Scientist: A methionine on a beta strand marks this site, where a sheet and a long helix offer a surface on the F0F1 ATP synthase epsilon subunit from Alphaproteobacteria.

The target sequence is: MSGFTLHLQSGGQVENLENVTSFSAADASGSFGLKAGHERFMTVLESGLARYRQSAGRWRYLALSGGILYFIDNELFLCTHRYVRSENYQEVTAAISEILAEEEETRKDLKTSISRMEQEMARRLWDLQRERV

The starting 74-residue minibinder is: MKYILDKEEFDLLLEVFKEFVKEISKDKGSVSEDNKQIFKNMLKALKKHMPENGIISYSLFLKASKVAIKTMIS

In silico complex, binder last:
Amino acid sequence: MSGFTLHLQSGGQVENLENVTSFSAADASGSFGLKAGHERFMTVLESGLARYRQSAGRWRYLALSGGILYFIDNELFLCTHRYVRSENYQEVTAAISEILAEEEETRKDLKTSISRMEQEMARRLWDLQRERV
Amino acid sequence: MKYILDKEEFDLLLEVFKEFVKEISKDKGSVSEDNKQIFKNMLKALKKHMPENGIISYSLFLKASKVAIKTMIS
């Protein structure tokens, strides 16, 4: 049975789960899955539920506050602000509810800073492309 | 439509990202050690997937940058 290592990384918490045979989560395009030997892949995850499976075991679940996911050299990295890995279904579902509620409270100053960054990136990229002859 | 960044474009956008992170960090006054580590993890992810090691689109780079900023200062 082919497997890979799943690296769960947050600010104060790091877990490395070995012999993961399948991982499933969602990005802006919808649900997707990864298995051992997958080509190099990177995406940004939606907040919510993810799941993984080790060897011939059953599915296990994670609550996530979004994050950056990348698969390289048969290793999967999930970089997130917060994740909850638990055998207790109620703990996982409570964490998802809390995460989603927190996301509805986005401060205006944060939105402005992100918008300014996006505009500056677009402007500098456009300027660079124009200066290439 | 998917616009793929070359190395020069990636490096330019990465510098813009770093400029804004620095600016936001000064305005906030302090960033927790946990949030600094989260930022480092996400920056590493972006660098691992840059054109020399993989392919990244402008839209994906922008989305990852937004997530990293939101996480760092939340």

Colleague: Every structure and binding effect we discuss is predicted, not measured.

Scientist: What does K70V do, in the binder's third helix?

Colleague: It is predicted to stabilize the complex and becomes the incumbent, the design we build on. Lys70 lies against target Ile114, whereas Val70 meets target Thr106. Binder Ser74 gains a hydrogen bond to that threonine, so the compact valine may help the helix end settle.

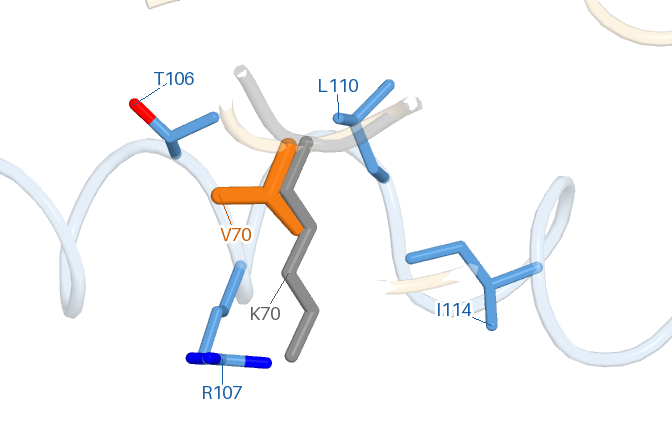
K70V, with the old side chain gray, the new one orange, and target Thr106 and Ile114 blue. In every panel, a dashed line is a polar contact in that particular model; the text counts only contacts that most of the models share.

Scientist: And E8Q, in the first helix?

Colleague: Predicted affinity holds steady, so Glu8 stays. Glutamine still touches target Leu128 and trades the salt bridge with target Arg132 for a hydrogen bond, apparently an adequate substitute.

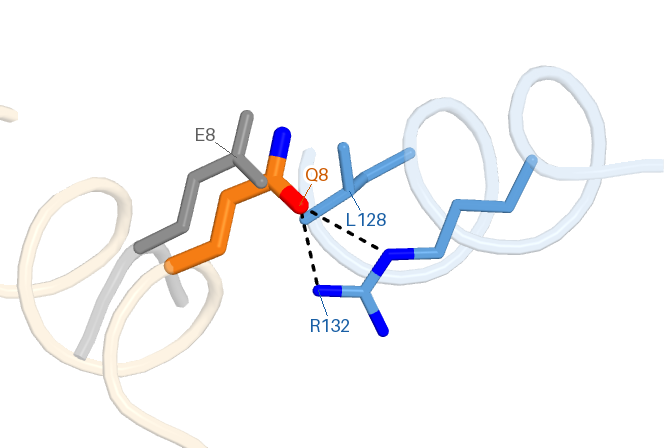
E8Q beside target Leu128 and Arg132.

Scientist: What about Y58H, in the third helix?

Colleague: It ties in silico and is set aside. Either ring rests against target Leu125.

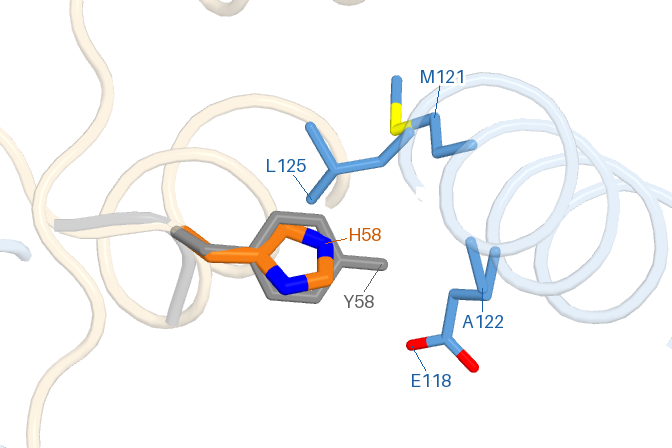
Y58H with target Met121 and Leu125.

Scientist: How does L46Q fare, in the second helix?

Colleague: It is expected neither to help nor to hurt, and leucine remains. Glutamine only grazes target Met42, so leucine's closer contact there seems dispensable.

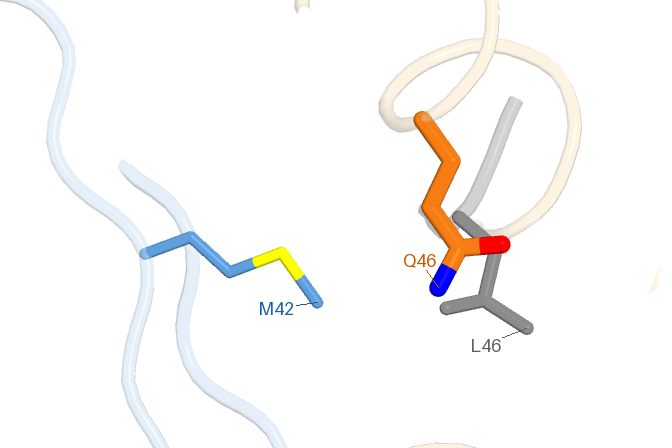
L46Q beside target Met42.

Scientist: And Y58E?

Colleague: Predicted affinity barely moves, leaving tyrosine in place. Glutamate also reaches target Leu125, which suggests this contact needs no ring.

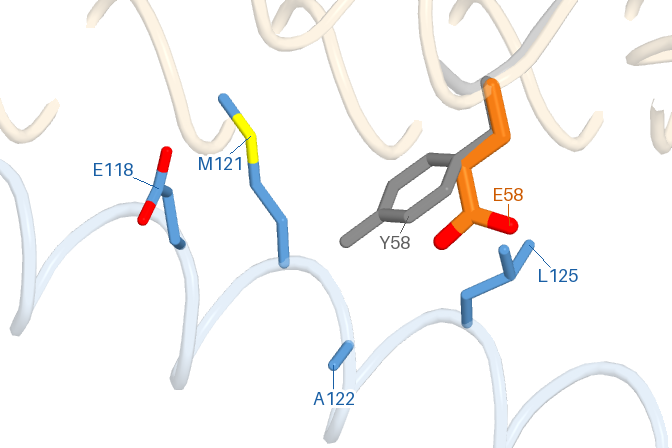
Y58E with target Glu118 and Leu125.

Scientist: What of D34A, in the second helix?

Colleague: The variant matches the incumbent in silico without displacing it. Alanine touches target Gly11 as aspartate does, so the charge appears unnecessary.

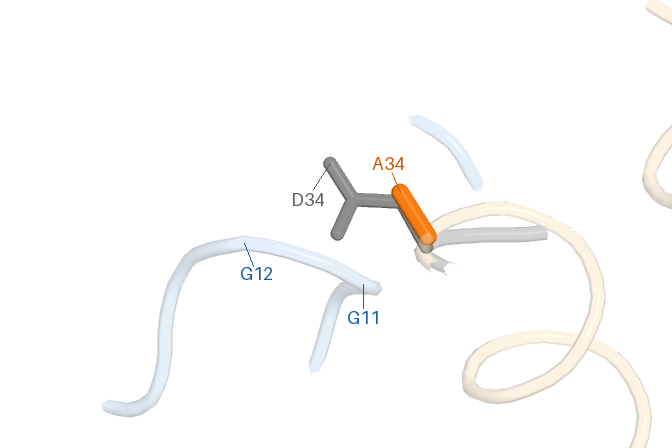
D34A near target Gly11 and Gly12.

Scientist: And E9Q, in the first helix?

Colleague: No real change in affinity is predicted, so Glu9 stays. Glutamine keeps touching target Leu125 and Arg132 but loses Leu128 and the salt bridge. Binder Asp6 and Glu8 also pair with that arginine, perhaps covering the loss.

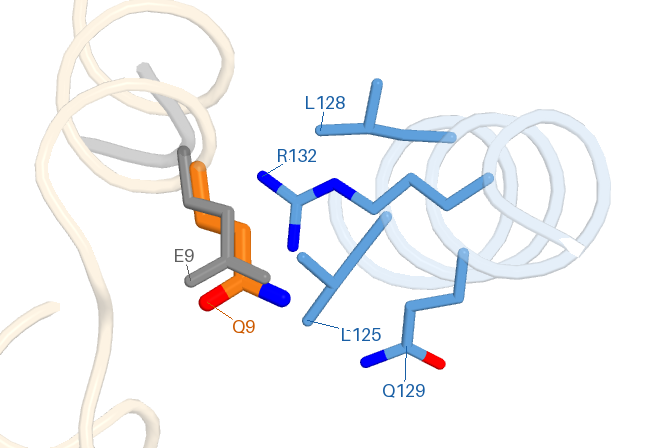
E9Q with target Leu125, Leu128 and Arg132.

Scientist: What happens with A64Y, in the third helix?

Colleague: It is predicted to destabilize the complex and is dropped. Alanine sits against target Ile68. Tyrosine reaches target Met42 too, but the binder's second helix loses contacts with target Cys79, Thr80 and His81. The bulky ring plausibly pushes its neighbors away.

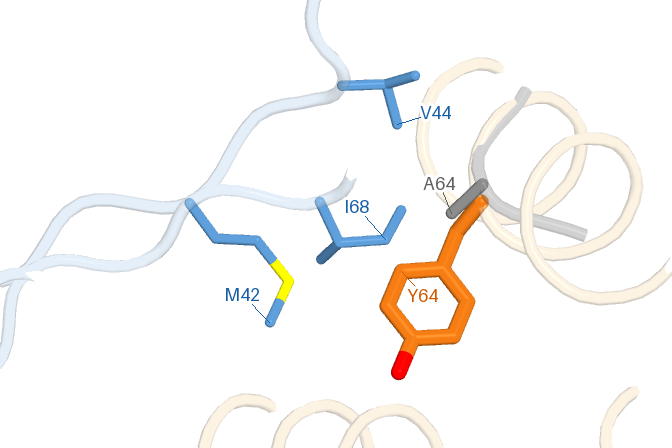
A64Y among target Met42, Val44 and Ile68.

Scientist: And Y3W, in the N-terminal loop?

Colleague: Expected binding is much the same, and Tyr3 stays. A hydrogen bond to target Gln129 gives way to nonpolar contact with target Leu125, seemingly an even trade.

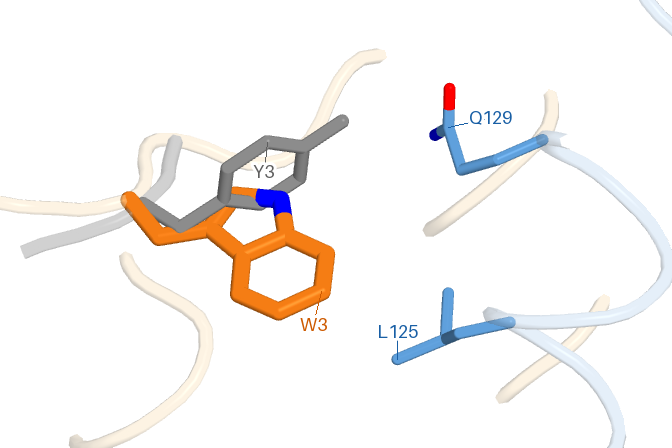
Y3W beside target Leu125 and Gln129.

Scientist: What does M42L do, in the binder's second helix?

Colleague: Predicted affinity falls, so methionine is retained. Both side chains touch target Ile68 and Cys79, but leucine misses Thr80. The longer, unbranched methionine probably follows this stretch of sheet better.

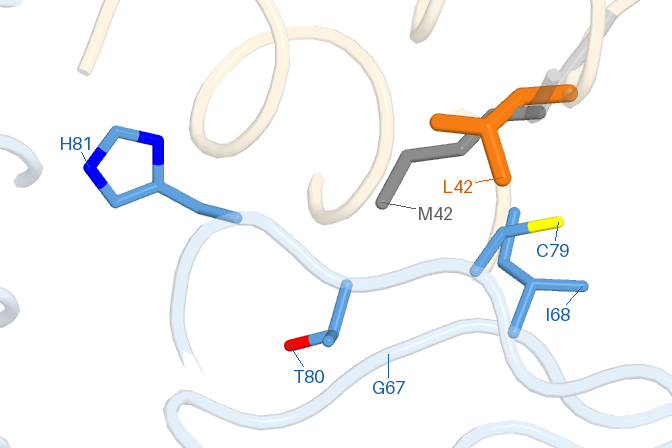
Binder M42L with target Ile68, Cys79 and Thr80.

Scientist: And S65D, in the third helix?

Colleague: It underperforms severely in silico and is discarded. Serine lies against target Met117, while the variant cannot be placed reliably, leaving its contacts unknown. My inference is that a charge is costly against that nonpolar side chain.

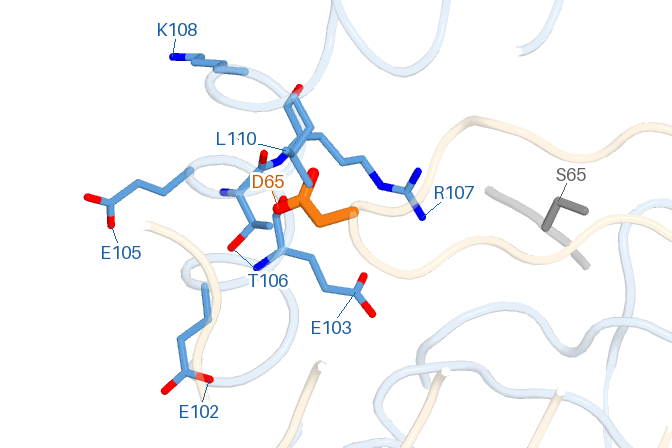
S65D laid onto the earlier design's pose, with target Thr106, Arg107 and Leu110.

Scientist: How about K63Y, in the same helix?

Colleague: This is expected to be a much weaker binder, so it goes no further. Tyrosine preserves lysine's contact with target Val44, but binder Val67 loses target Gly67, and binder Ser74 loses target His81. The ring may be hard to accommodate.

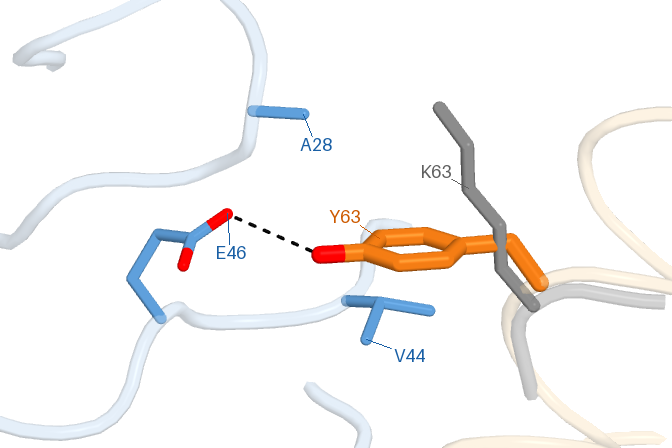
K63Y near target Ala28, Val44 and Glu46.

Scientist: And K63I?

Colleague: Predicted affinity again falls sharply, and Lys63 stays. Isoleucine also touches target Val44, and binder Ile55 parting from target Arg40 hardly explains the drop, since neutral variants share that loss. Both replacements remove a positive charge and a flexible chain, either of which may matter.

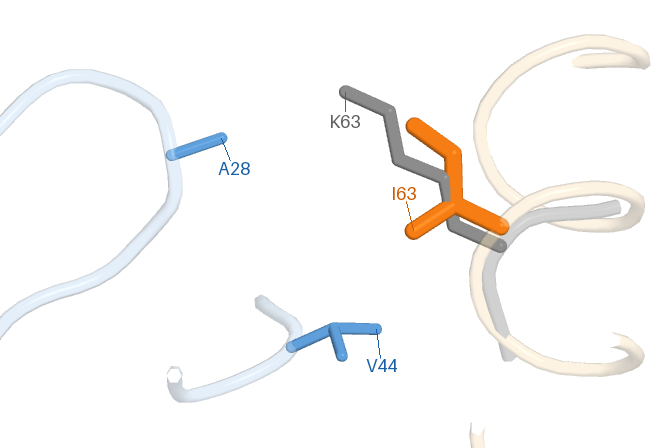
K63I near target Ala28 and Val44.

Scientist: What about L46I?

Colleague: It outperforms the incumbent in silico and is carried forward with Val70. The side chain shifts from target Met42 to target Ile68, while binder Ile38 trades target His81 for Gln9. Since glutamine here changes little, the benefit may come from isoleucine's branched shape reaching a new hydrophobic partner.

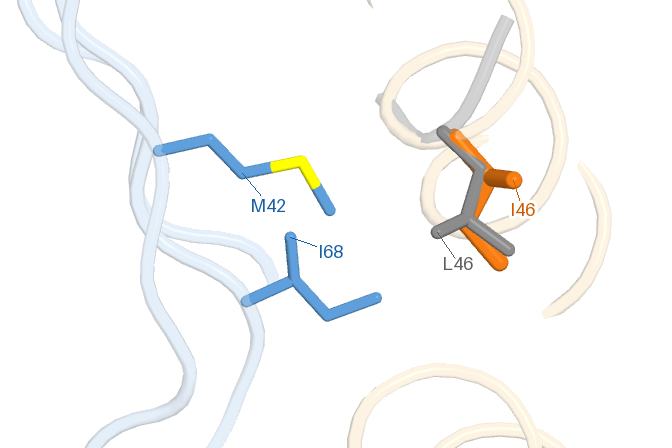
L46I with target Met42 and Ile68.

Scientist: And its neighbor, A45E?

Colleague: That replacement is expected to hurt greatly and is rejected. Alanine fits against target Tyr70, which glutamate scarcely brushes. Binder Met42 loses target Cys79 and Thr80, and binder Ile46 loses target Ile68. A larger, charged group probably unseats the helix.

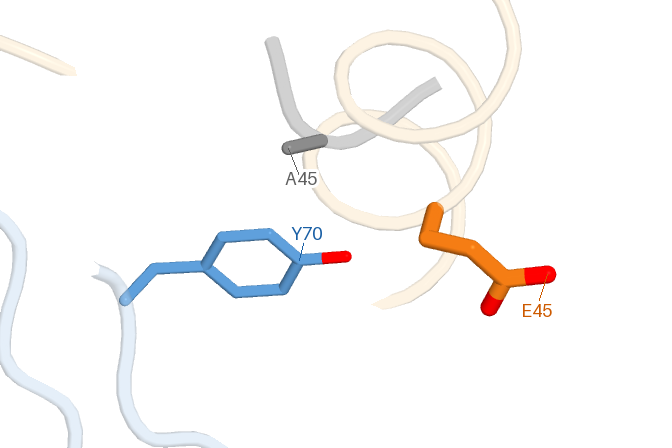
A45E beside target Tyr70, with the old binder laid onto the new pose.

Scientist: How does F20Y fare, in the first helix?

Colleague: Predicted stability is essentially unchanged, so Phe20 remains. Both rings lie along target Arg116, Met117 and Glu120. Binder Glu23 loses its salt bridge to that arginine, at no evident net cost.

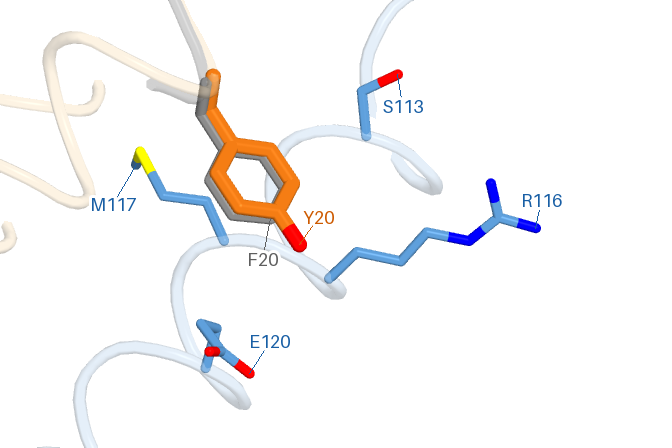
F20Y with target Arg116, Met117 and Glu120.

Scientist: And H49F, in the second helix?

Colleague: Predicted affinity rises, making this the incumbent. Histidine touches target Met42 and Tyr70; phenylalanine keeps both and adds Arg40, Phe41 and Ile72. The larger, nonpolar ring likely covers this mostly hydrophobic patch more fully.

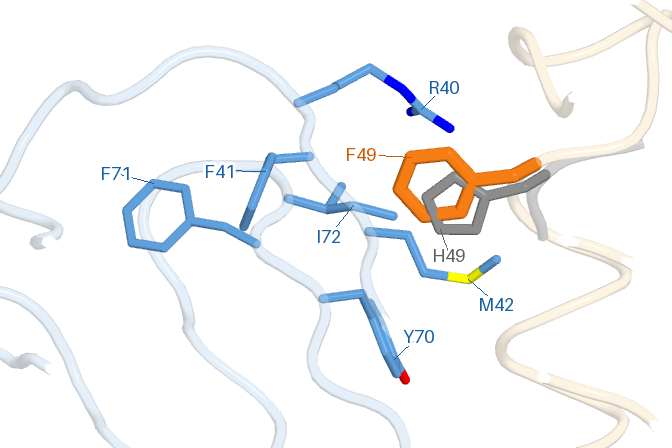
H49F among target Arg40, Phe41, Met42, Tyr70 and Ile72.

Scientist: Which design comes out best overall?

Colleague: The one combining K70V, L46I and H49F. It is expected to be a far stronger binder than the start, and its interface is modelled with confidence.

Its sequence is: MKYILDKEEFDLLLEVFKEFVKEISKDKGSVSEDNKQIFKNMLKAIKKFMPENGIISYSLFLKASKVAIVTMIS

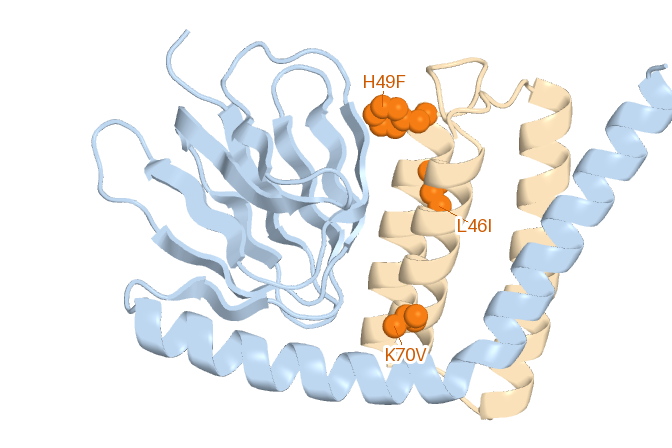
The whole final complex, with the target pale blue, the binder pale orange, and side chains that differ from the start as orange spheres.

Scientist: So what does this target want from a binder?

Colleague: The predictions favor nonpolar side chains shaped to the sheet around target Met42, Ile68 and Tyr70. On the binder, that means phenylalanine at 49, isoleucine at 46, methionine at 42, and small alanines at 45 and 64. They also favor valine at binder position 70, against the target helix, and keeping lysine at 63.

Along that helix, binder Leu12, Val16, Phe20 and Phe61 supply nonpolar contact, flanked by acidic residues that pair with target arginines. Binder positions 3, 8, 9, 20, 34 and 58 tolerate the replacements tried, without predicted gain. In the binder, the predictions argue against acidic residues at 45 or 65, a bulky ring at 64, leucine at 42, and tyrosine or isoleucine at 63.